The target is UPF0473 protein GXX53_01210 from Tissierellia bacterium.

Target sequence: MRDKIVLLDEMGNEVEFEVVMKFGLDDSDYAVLLPVDDLENEMFLRFEIDENGKPILVPLDEYDKEYEVVKETYEEFKRERLQ

Starting antibody Fv, with VH and VL each numbered sequentially: VH: EVQLQQSGAELVKPGASVKLSCTASGFTSNLYPTHWVKQRPEQGLEWIGRINLRNGDTKYDPKFQGKATITADTSSNSAYLQLSSLTSEDTAVYYCSRSSLRYPFVYWGQGTLVTVSA VL: DIQMTQSPSSLSASLGGKVTITCKASQDVSNKLAWYQHKPGKGPRLLIHYASKLLPGIPSRFSGSGSGRDYSFSISNLEPEDIATYYCLQRTPPPTFGGGTKLEIK

Predicted complex (target, then binder):
Amino acid sequence: MRDKIVLLDEMGNEVEFEVVMKFGLDDSDYAVLLPVDDLENEMFLRFEIDENGKPILVPLDEYDKEYEVVKETYEEFKRERLQ
Amino acid sequence: EVQLQQSGAELVKPGASVKLSCTASGFTSNLYPTHWVKQRPEQGLEWIGRINLRNGDTKYDPKFQGKATITADTSSNSAYLQLSSLTSEDTAVYYCSRSSLRYPFVYWGQGTLVTVSA
Amino acid sequence: DIQMTQSPSSLSASLGGKVTITCKASQDVSNKLAWYQHKPGKGPRLLIHYASKLLPGIPSRFSGSGSGRDYSFSISNLEPEDIATYYCLQRTPPPTFGGGTKLEIK
Repeated sequence: MRDKIVLLDEMGNEVEFEVVMKFGLDDSDYAVLLPVDDLENEMFLRFEIDENGKPILVPLDEYDKEYEVVKETYEEFKRERLQ
Repeated sequence: EVQLQQSGAELVKPGASVKLSCTASGFTSNLYPTHWVKQRPEQGLEWIGRINLRNGDTKYDPKFQGKATITADTSSNSAYLQLSSLTSEDTAVYYCSRSSLRYPFVYWGQGTLVTVSA
Repeated sequence: DIQMTQSPSSLSASLGGKVTITCKASQDVSNKLAWYQHKPGKGPRLLIHYASKLLPGIPSRFSGSGSGRDYSFSISNLEPEDIATYYCLQRTPPPTFGGGTKLEIK
């Protein structure tokens, strides 16, 4: 039984995702999501609070070192906990 | 009706600089970076760099360090590519592109031709 | 940078036929590989992402496969509108494109 979440895409359309994992690292909280129609392409997001005080998930920038650290952390958890 | 609208063609002399623009419409957020891509017929497509629209951070392919400068102005929903010290090697079509929540490099401008001619 | 070797550089095929284009990466790109169609005067059109996943609205006669360093792209039942140049893109930063394949239909 996997939790689901709805995000808005860049045009404001709803897109449904399955929540694979959530974890904290340093001072931030992260989510790993899978599109319900693409179960092999994990997406990495950071929990944030927008300018109106509402919680949002912001996709990690693949061009940042943060992305690599979060992805490596996820892969380690996946190997250690799901075996 | 998401669009990336690019500025018009440029004819410029060697040694000059040029600044190209890419204006976005129909996007509801700036969560996704804007990329610039160069196209020469014999070279195909080359990634120049990208700008993070939330914080202004940039990354460049090493081949374009010192040649290209990418900036953005969120108040006008625009990103810019400045090319300096132009040579004939810079004659190309330049595209801007954005990724989406789900897909890489999915939105593209129409391209801007830059011709460097003595 | 990861080098993408795309083959062939050009090809010619008959309507209704099938073609296959390959891209080989200089190192493992973990299926972070996309295929684009490019026609003169327009920006590239994304057809396939993550090696094999078609975008919505792309005909099923387009397909992609592969893993690791070796990737393939095929078009079956070729139609006149398929005349274009096709590119692979690996998206691990810095992203790099294959050299392109110009497709002609006779």

All structures and effects described here come from computational prediction rather than measurement, and real binding may differ.

The first mutant changed S to K at position 100 of VH, in CDR-H3, and was predicted to be severely damaging. The serine had rested against target E10, and with lysine the complex could no longer be modelled with confidence. A positive charge beside a glutamate looks attractive, but there was probably too little room for so long a side chain. The starting sequence remained the working design.

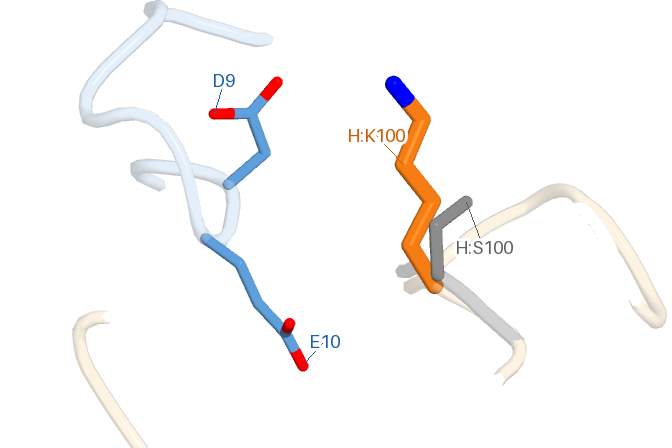
S to K at VH position 100 beside target D9 and E10, with the old side chain in gray, the new one in orange and target residues in blue. Throughout, dashed lines are the polar contacts of just the one model drawn; some don't hold up in repeat predictions, and the text doesn't count them.

Next door, L to E at position 101 of VH decreased predicted affinity. The leucine had lain against target D9, F17 and M43, with its backbone hydrogen bonded to E10. Of these contacts, glutamate kept only M43. It was likely a poor match for a partly hydrophobic patch edged by acidic residues, and small gains in CDR-H1 did not compensate.

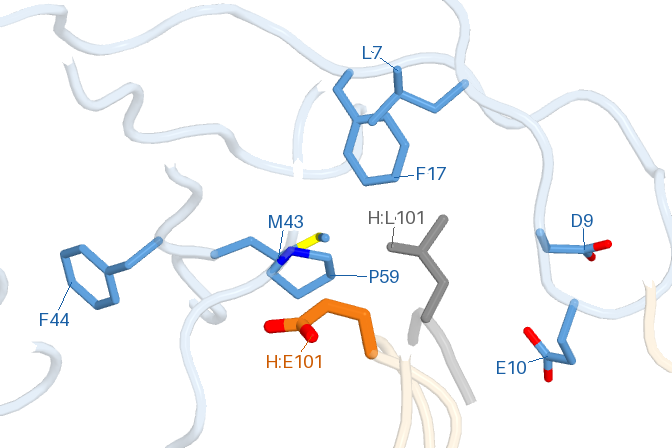
L to E at VH position 101, among target residues including D9, E10, F17 and M43.

Changing R to F at position 102 of VH was also expected to hurt. The arginine had formed a salt bridge with target D37, whereas the phenylalanine settled against V15, F17 and P35. VL K32 also lost its salt bridge to target E62. The new hydrophobic contacts were apparently worth less than charge pairing with this acidic loop, so the arginine stayed.

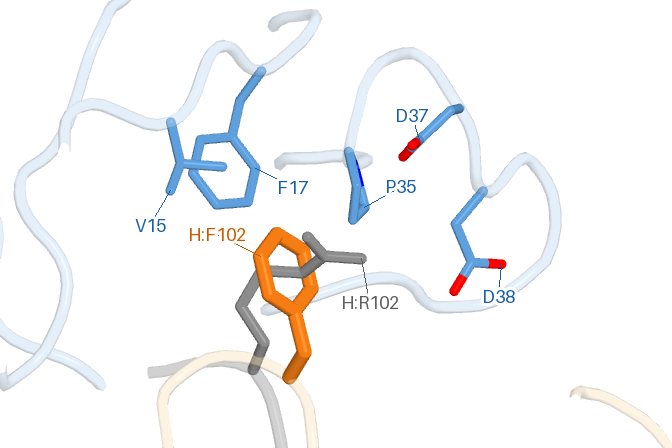
R to F at VH position 102, with target V15, F17, P35, D37 and D38.

In CDR-L3, P to A at position 95 of VL was computed to be favorable. The proline had leaned on target Y63, and the alanine instead hydrogen bonded to it through its backbone. Proline has no amide hydrogen to donate, so freeing that group may explain the gain. VH Y32 also reached target P59, while VL K32 lost its links to target E62 and Y67, and VL Y50 its contact with N41. This mutant became the working design.

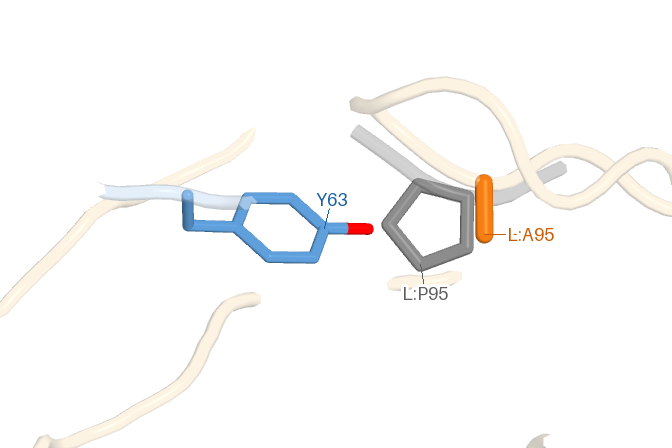
P to A at VL position 95, next to target Y63.

On that background, L to F at position 31 of VH, in CDR-H1, increased predicted affinity. Both side chains sat against target V58 and P59, but the broad aromatic ring plausibly covered this hydrophobic stretch of strand more fully. Nearby, VH T28 gained a hydrogen bond to the backbone of target D9, and VH P33 came against target D61. The mutation was carried forward.

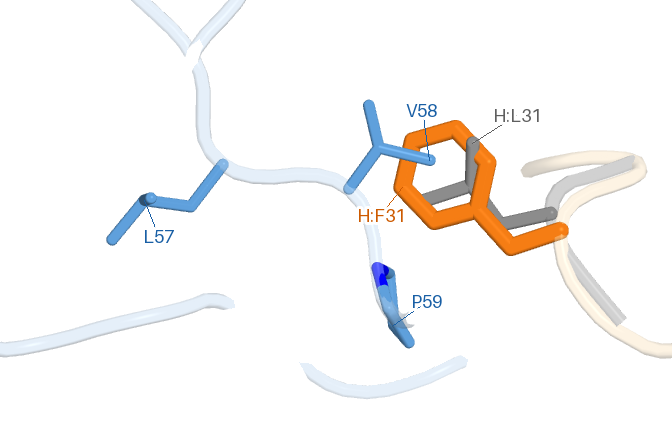
L to F at VH position 31, with target L57, V58 and P59.

Exchanging K to R at position 32 of VL, in CDR-L1, was predicted to be harmless but no help. In the working design the lysine lay near target K71, a like charge, and arginine simply preserved that arrangement. The lysine was retained.

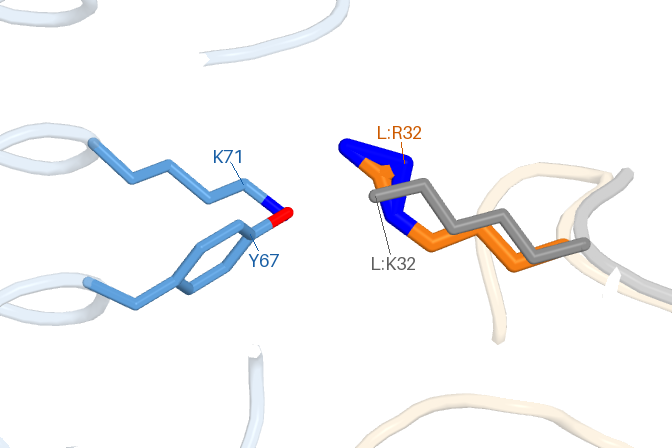
K to R at VL position 32, near target Y67 and K71.

A double mutant in CDR-H1, Y to S at position 32 and T to V at position 34 of VH, left predicted affinity about the same. The tyrosine's contacts with target E10 and P59 disappeared, and neither residue at position 34 engaged the target consistently. VH S100 slipped off target E10, while VH L101 picked up P59, perhaps offsetting part of the loss. The tyrosine seemed dispensable in this pairing, but neither mutation was adopted.

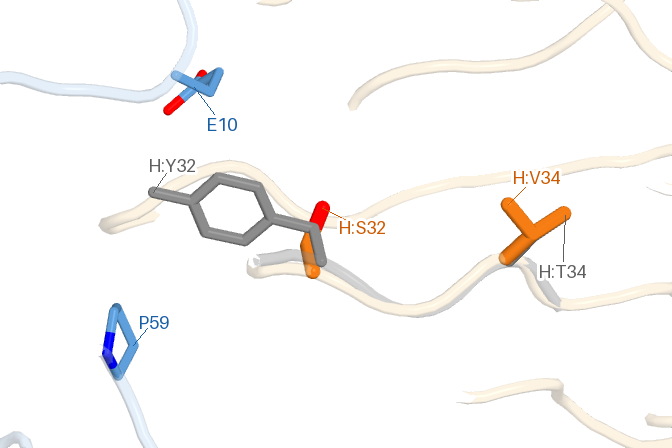
Y to S at VH position 32 and T to V at VH position 34, with target E10 and P59.

The combination of T to I at position 28 and K to E at position 59 of VH was predicted to be tolerated, without a gain. Isoleucine gave up the threonine's hydrogen bonds to the backbone of target D9 and E10, but extended its contact from E10 and M11 to L8 and G12. The main-chain hydrogen bond with E10 survived. Position 59, in CDR-H2, only grazed target Y63 with either charge. Added packing may have balanced the lost polar contacts, and the working design stood.

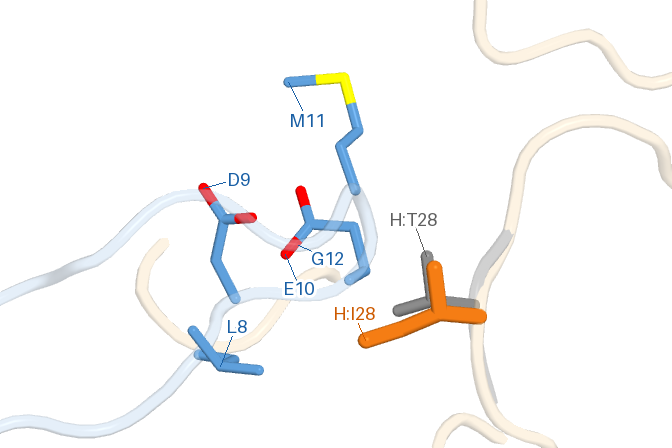
T to I at VH position 28, along target L8, D9, E10, M11 and G12.

Changing T to G at position 92 of VL, in CDR-L3, was computed to be neutral and was not kept. Neither residue had a lasting contact with the target. Small shifts elsewhere brought VH L101 to target P59 and away from D9, VH R102 to target M43, and VL R91 to target E62, with no evident net effect.

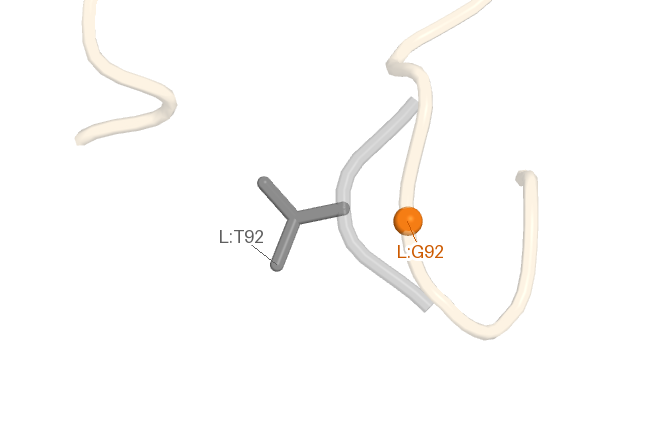
T to G at VL position 92, with no target residue close enough to be drawn.

In CDR-H2, R to Y at position 50 together with N to D at position 55 of VH was predicted to be harmful. The arginine had formed salt bridges with target D61 and D64 while lying against Y63. Tyrosine still touched Y63 and hydrogen bonded to its backbone, but could not pair with the acids. Position 55 was peripheral, brushing target D64 before and K65 after. Hydrogen bonds from VH N52 to target D61 and from VL Y50 to the backbone of target E40 also went. Losing positive charge and adding negative charge beside an acidic loop is a likely explanation, although the mutations were not tested separately.

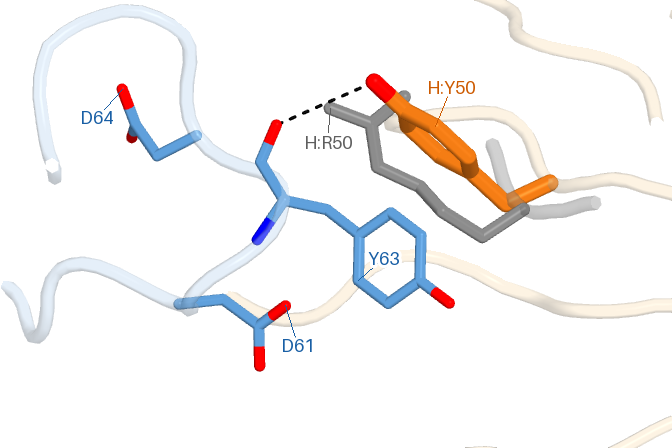
R to Y at VH position 50, with target D61, Y63 and D64.

Pairing S to G at position 100 with V to Q at position 106 of VH, both in CDR-H3, was predicted to be advantageous. Glycine touched target E10 more lightly than serine had, and glutamine just reached E10, where valine had made no regular contact. VH R102 gained a salt bridge with target D38, while VH N52 lost its hydrogen bond to target D61. Relief of crowding at position 100 would fit the earlier lysine result, but this mutant could not apportion the credit. Both mutations entered the working design.

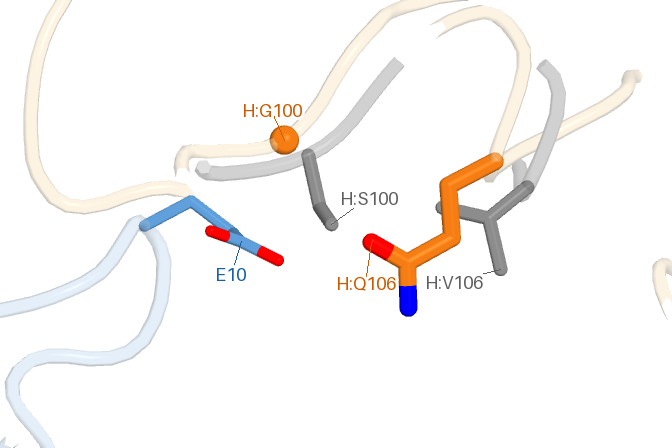
S to G at VH position 100 and V to Q at VH position 106, near target E10.

At the end of the same loop, Y to N at position 107 of VH was expected to hurt. The tyrosine had both lain against target E10 and hydrogen bonded to it, whereas the shorter asparagine touched M11 instead. VH T28 also lost its hydrogen bonds to the backbone of target D9 and E10, although VH F27 gained contact with M11 and G12. The tyrosine, which was retained, probably helped hold this target turn in position against CDR-H1.

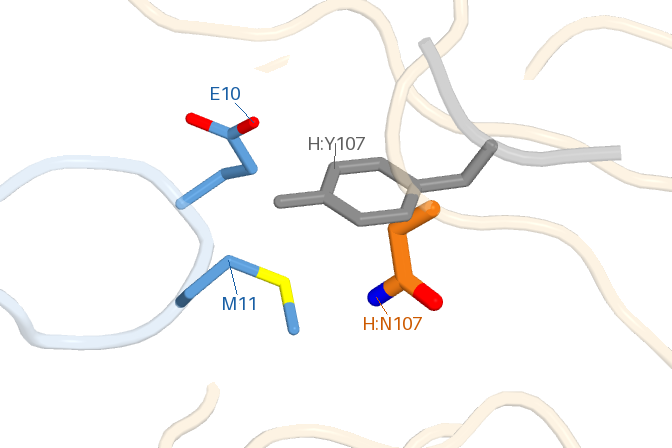
Y to N at VH position 107, with target E10 and M11.

Predicted affinity was essentially unchanged by H to Y at position 35 of VH, in CDR-H1. Either ring sat against target Y63, and no other contact changed. The site appeared to accept the larger aromatic without benefiting from it, so histidine stayed.

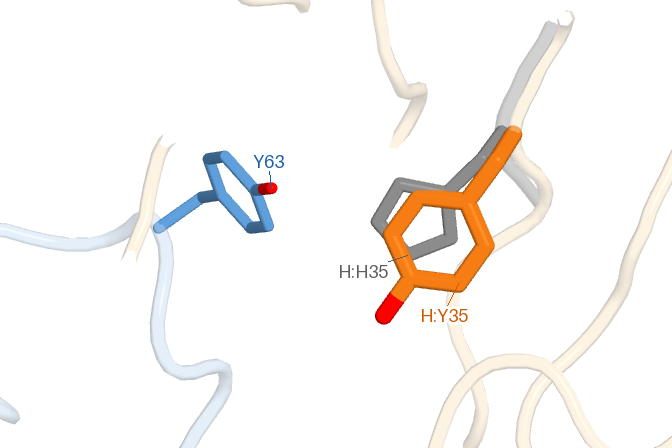
H to Y at VH position 35, beside target Y63.

A CDR-H2 mutant carrying N to V at position 52 and R to T at position 54 of VH was computed to be unfavorable. The asparagine had hydrogen bonded to target D64. The arginine had formed a salt bridge with target E48 and lain against V58, though close to the like charge of R46. Neither replacement maintained contact with the target, and VH P33 came away from target D61. Any relief from repulsion was apparently outweighed by these losses, which could not be divided between the mutations.

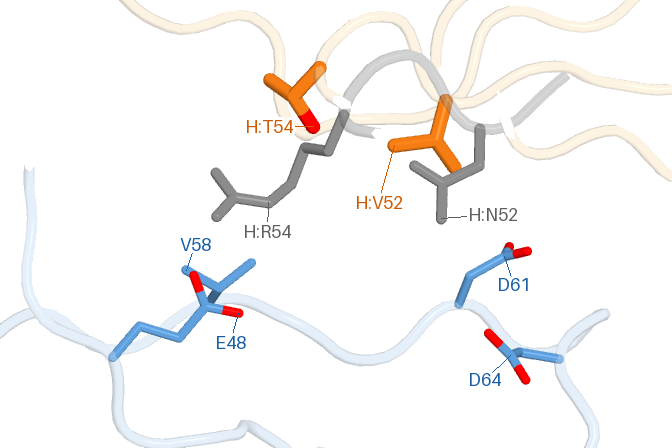
N to V at VH position 52 and R to T at VH position 54, with target E48, V58, D61 and D64.

Combining D to Y at position 57 of VH, in CDR-H2, with P to A at position 94 of VL, in CDR-L3, decreased predicted affinity. The aspartate had sat near the like charge of target D64, which tyrosine only skimmed, and position 94 was at the fringe of target Y63 before and after. These local contacts do not explain the result. Elsewhere, VH R50 and VH N52 gained hydrogen bonds to the target's Y63 backbone and D61, respectively. However, the VL A95 hydrogen bond to target Y63 and the VH R102 salt bridge to target D38 were lost, which may have mattered more. The pair was discarded.

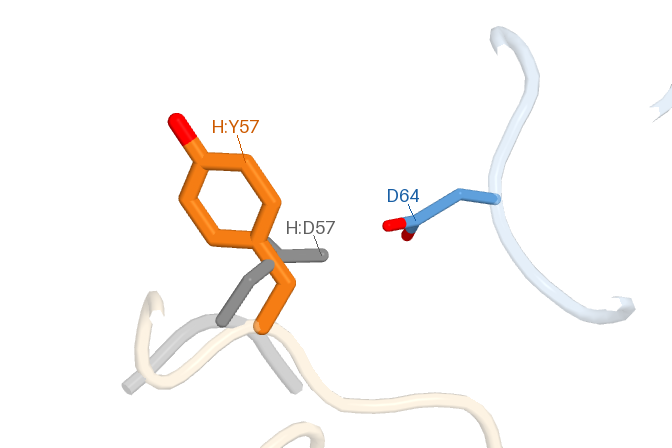
D to Y at VH position 57, near target D64.

Trimming Q to A at position 106 of VH was predicted to be harmless, and the working design kept its glutamine. Only a faint contact with target E10 was removed. This suggests that the glutamine side chain contributed little and that the earlier gain owed more to VH G100, though a benefit from removing the valine cannot be excluded.

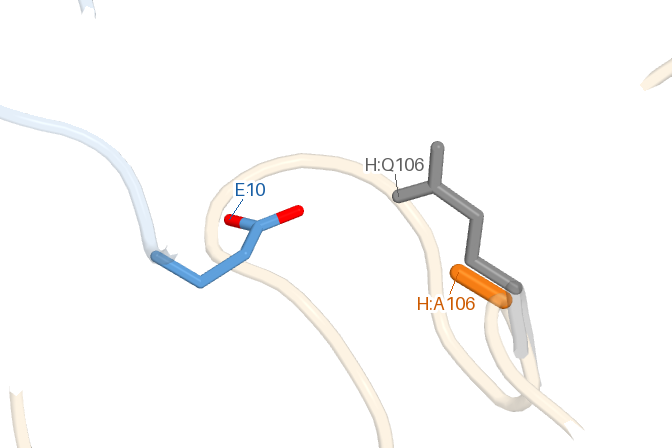
Q to A at VH position 106, near target E10.

In CDR-L2, Y to R at position 50 of VL made no appreciable difference to predicted affinity and was not adopted. Arginine kept the tyrosine's contact with target E40 and N41, and traded its hydrogen bond to the E40 backbone for salt bridges with D38 and E40. However, VL K53 lost its salt bridges to those same acids, and VH R102 lost D38 while gaining contact with V15. The new charge seemed merely to take over partners that were already engaged.

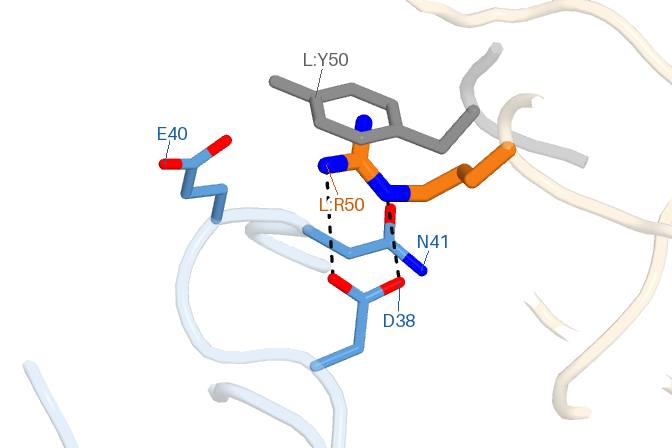
Y to R at VL position 50, with target D38, E40 and N41.

The best design overall carried L to F at position 31, S to G at position 100 and V to Q at position 106 of VH, plus P to A at position 95 of VL. Its predicted affinity was far higher than that of the starting design, and its interface was modelled with confidence.

Final sequence: VH: EVQLQQSGAELVKPGASVKLSCTASGFTSNFYPTHWVKQRPEQGLEWIGRINLRNGDTKYDPKFQGKATITADTSSNSAYLQLSSLTSEDTAVYYCSRSGLRYPFQYWGQGTLVTVSA VL: DIQMTQSPSSLSASLGGKVTITCKASQDVSNKLAWYQHKPGKGPRLLIHYASKLLPGIPSRFSGSGSGRDYSFSISNLEPEDIATYYCLQRTPPATFGGGTKLEIK

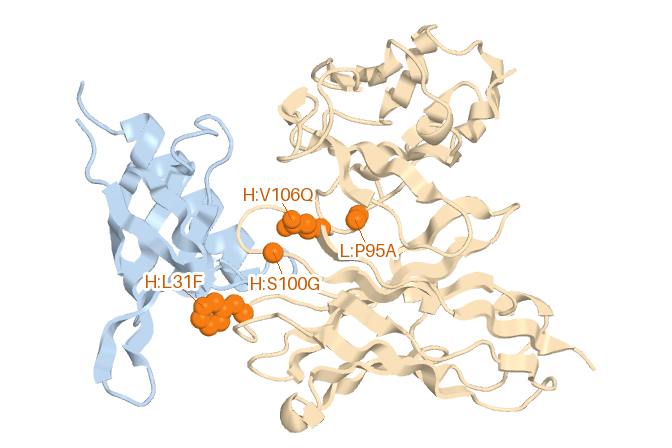
The whole final complex, with the target in pale blue, the binder in pale orange and the side chains that differ from the start as orange spheres.

For this target, the predictions favored a close fit around the E10 turn, with tyrosine at VH 107, a very small residue at VH 100 and a main-chain hydrogen bond from VH 28. They favored hydrophobic side chains on the exposed strands: leucine at VH 101 against target F17 and M43, and phenylalanine at VH 31 against target V58 and P59. At target Y63, they preferred alanine to proline at VL 95, probably for its free backbone amide.

The target's acidic groups were best met by the positive charges already in place: VH R102 at target D37 and D38, VL K53 at target D38 and E40 and, judging from double mutants, VH R50 at target D61 and D64 and VH R54 at target E48, supported by the polar VH N52. The predictions argued against a long side chain at VH 100, an acid at VH 101, shortening VH Y107, or trading those arginines for uncharged residues. Extra positive charge was not expected to help where the target's acids already had partners.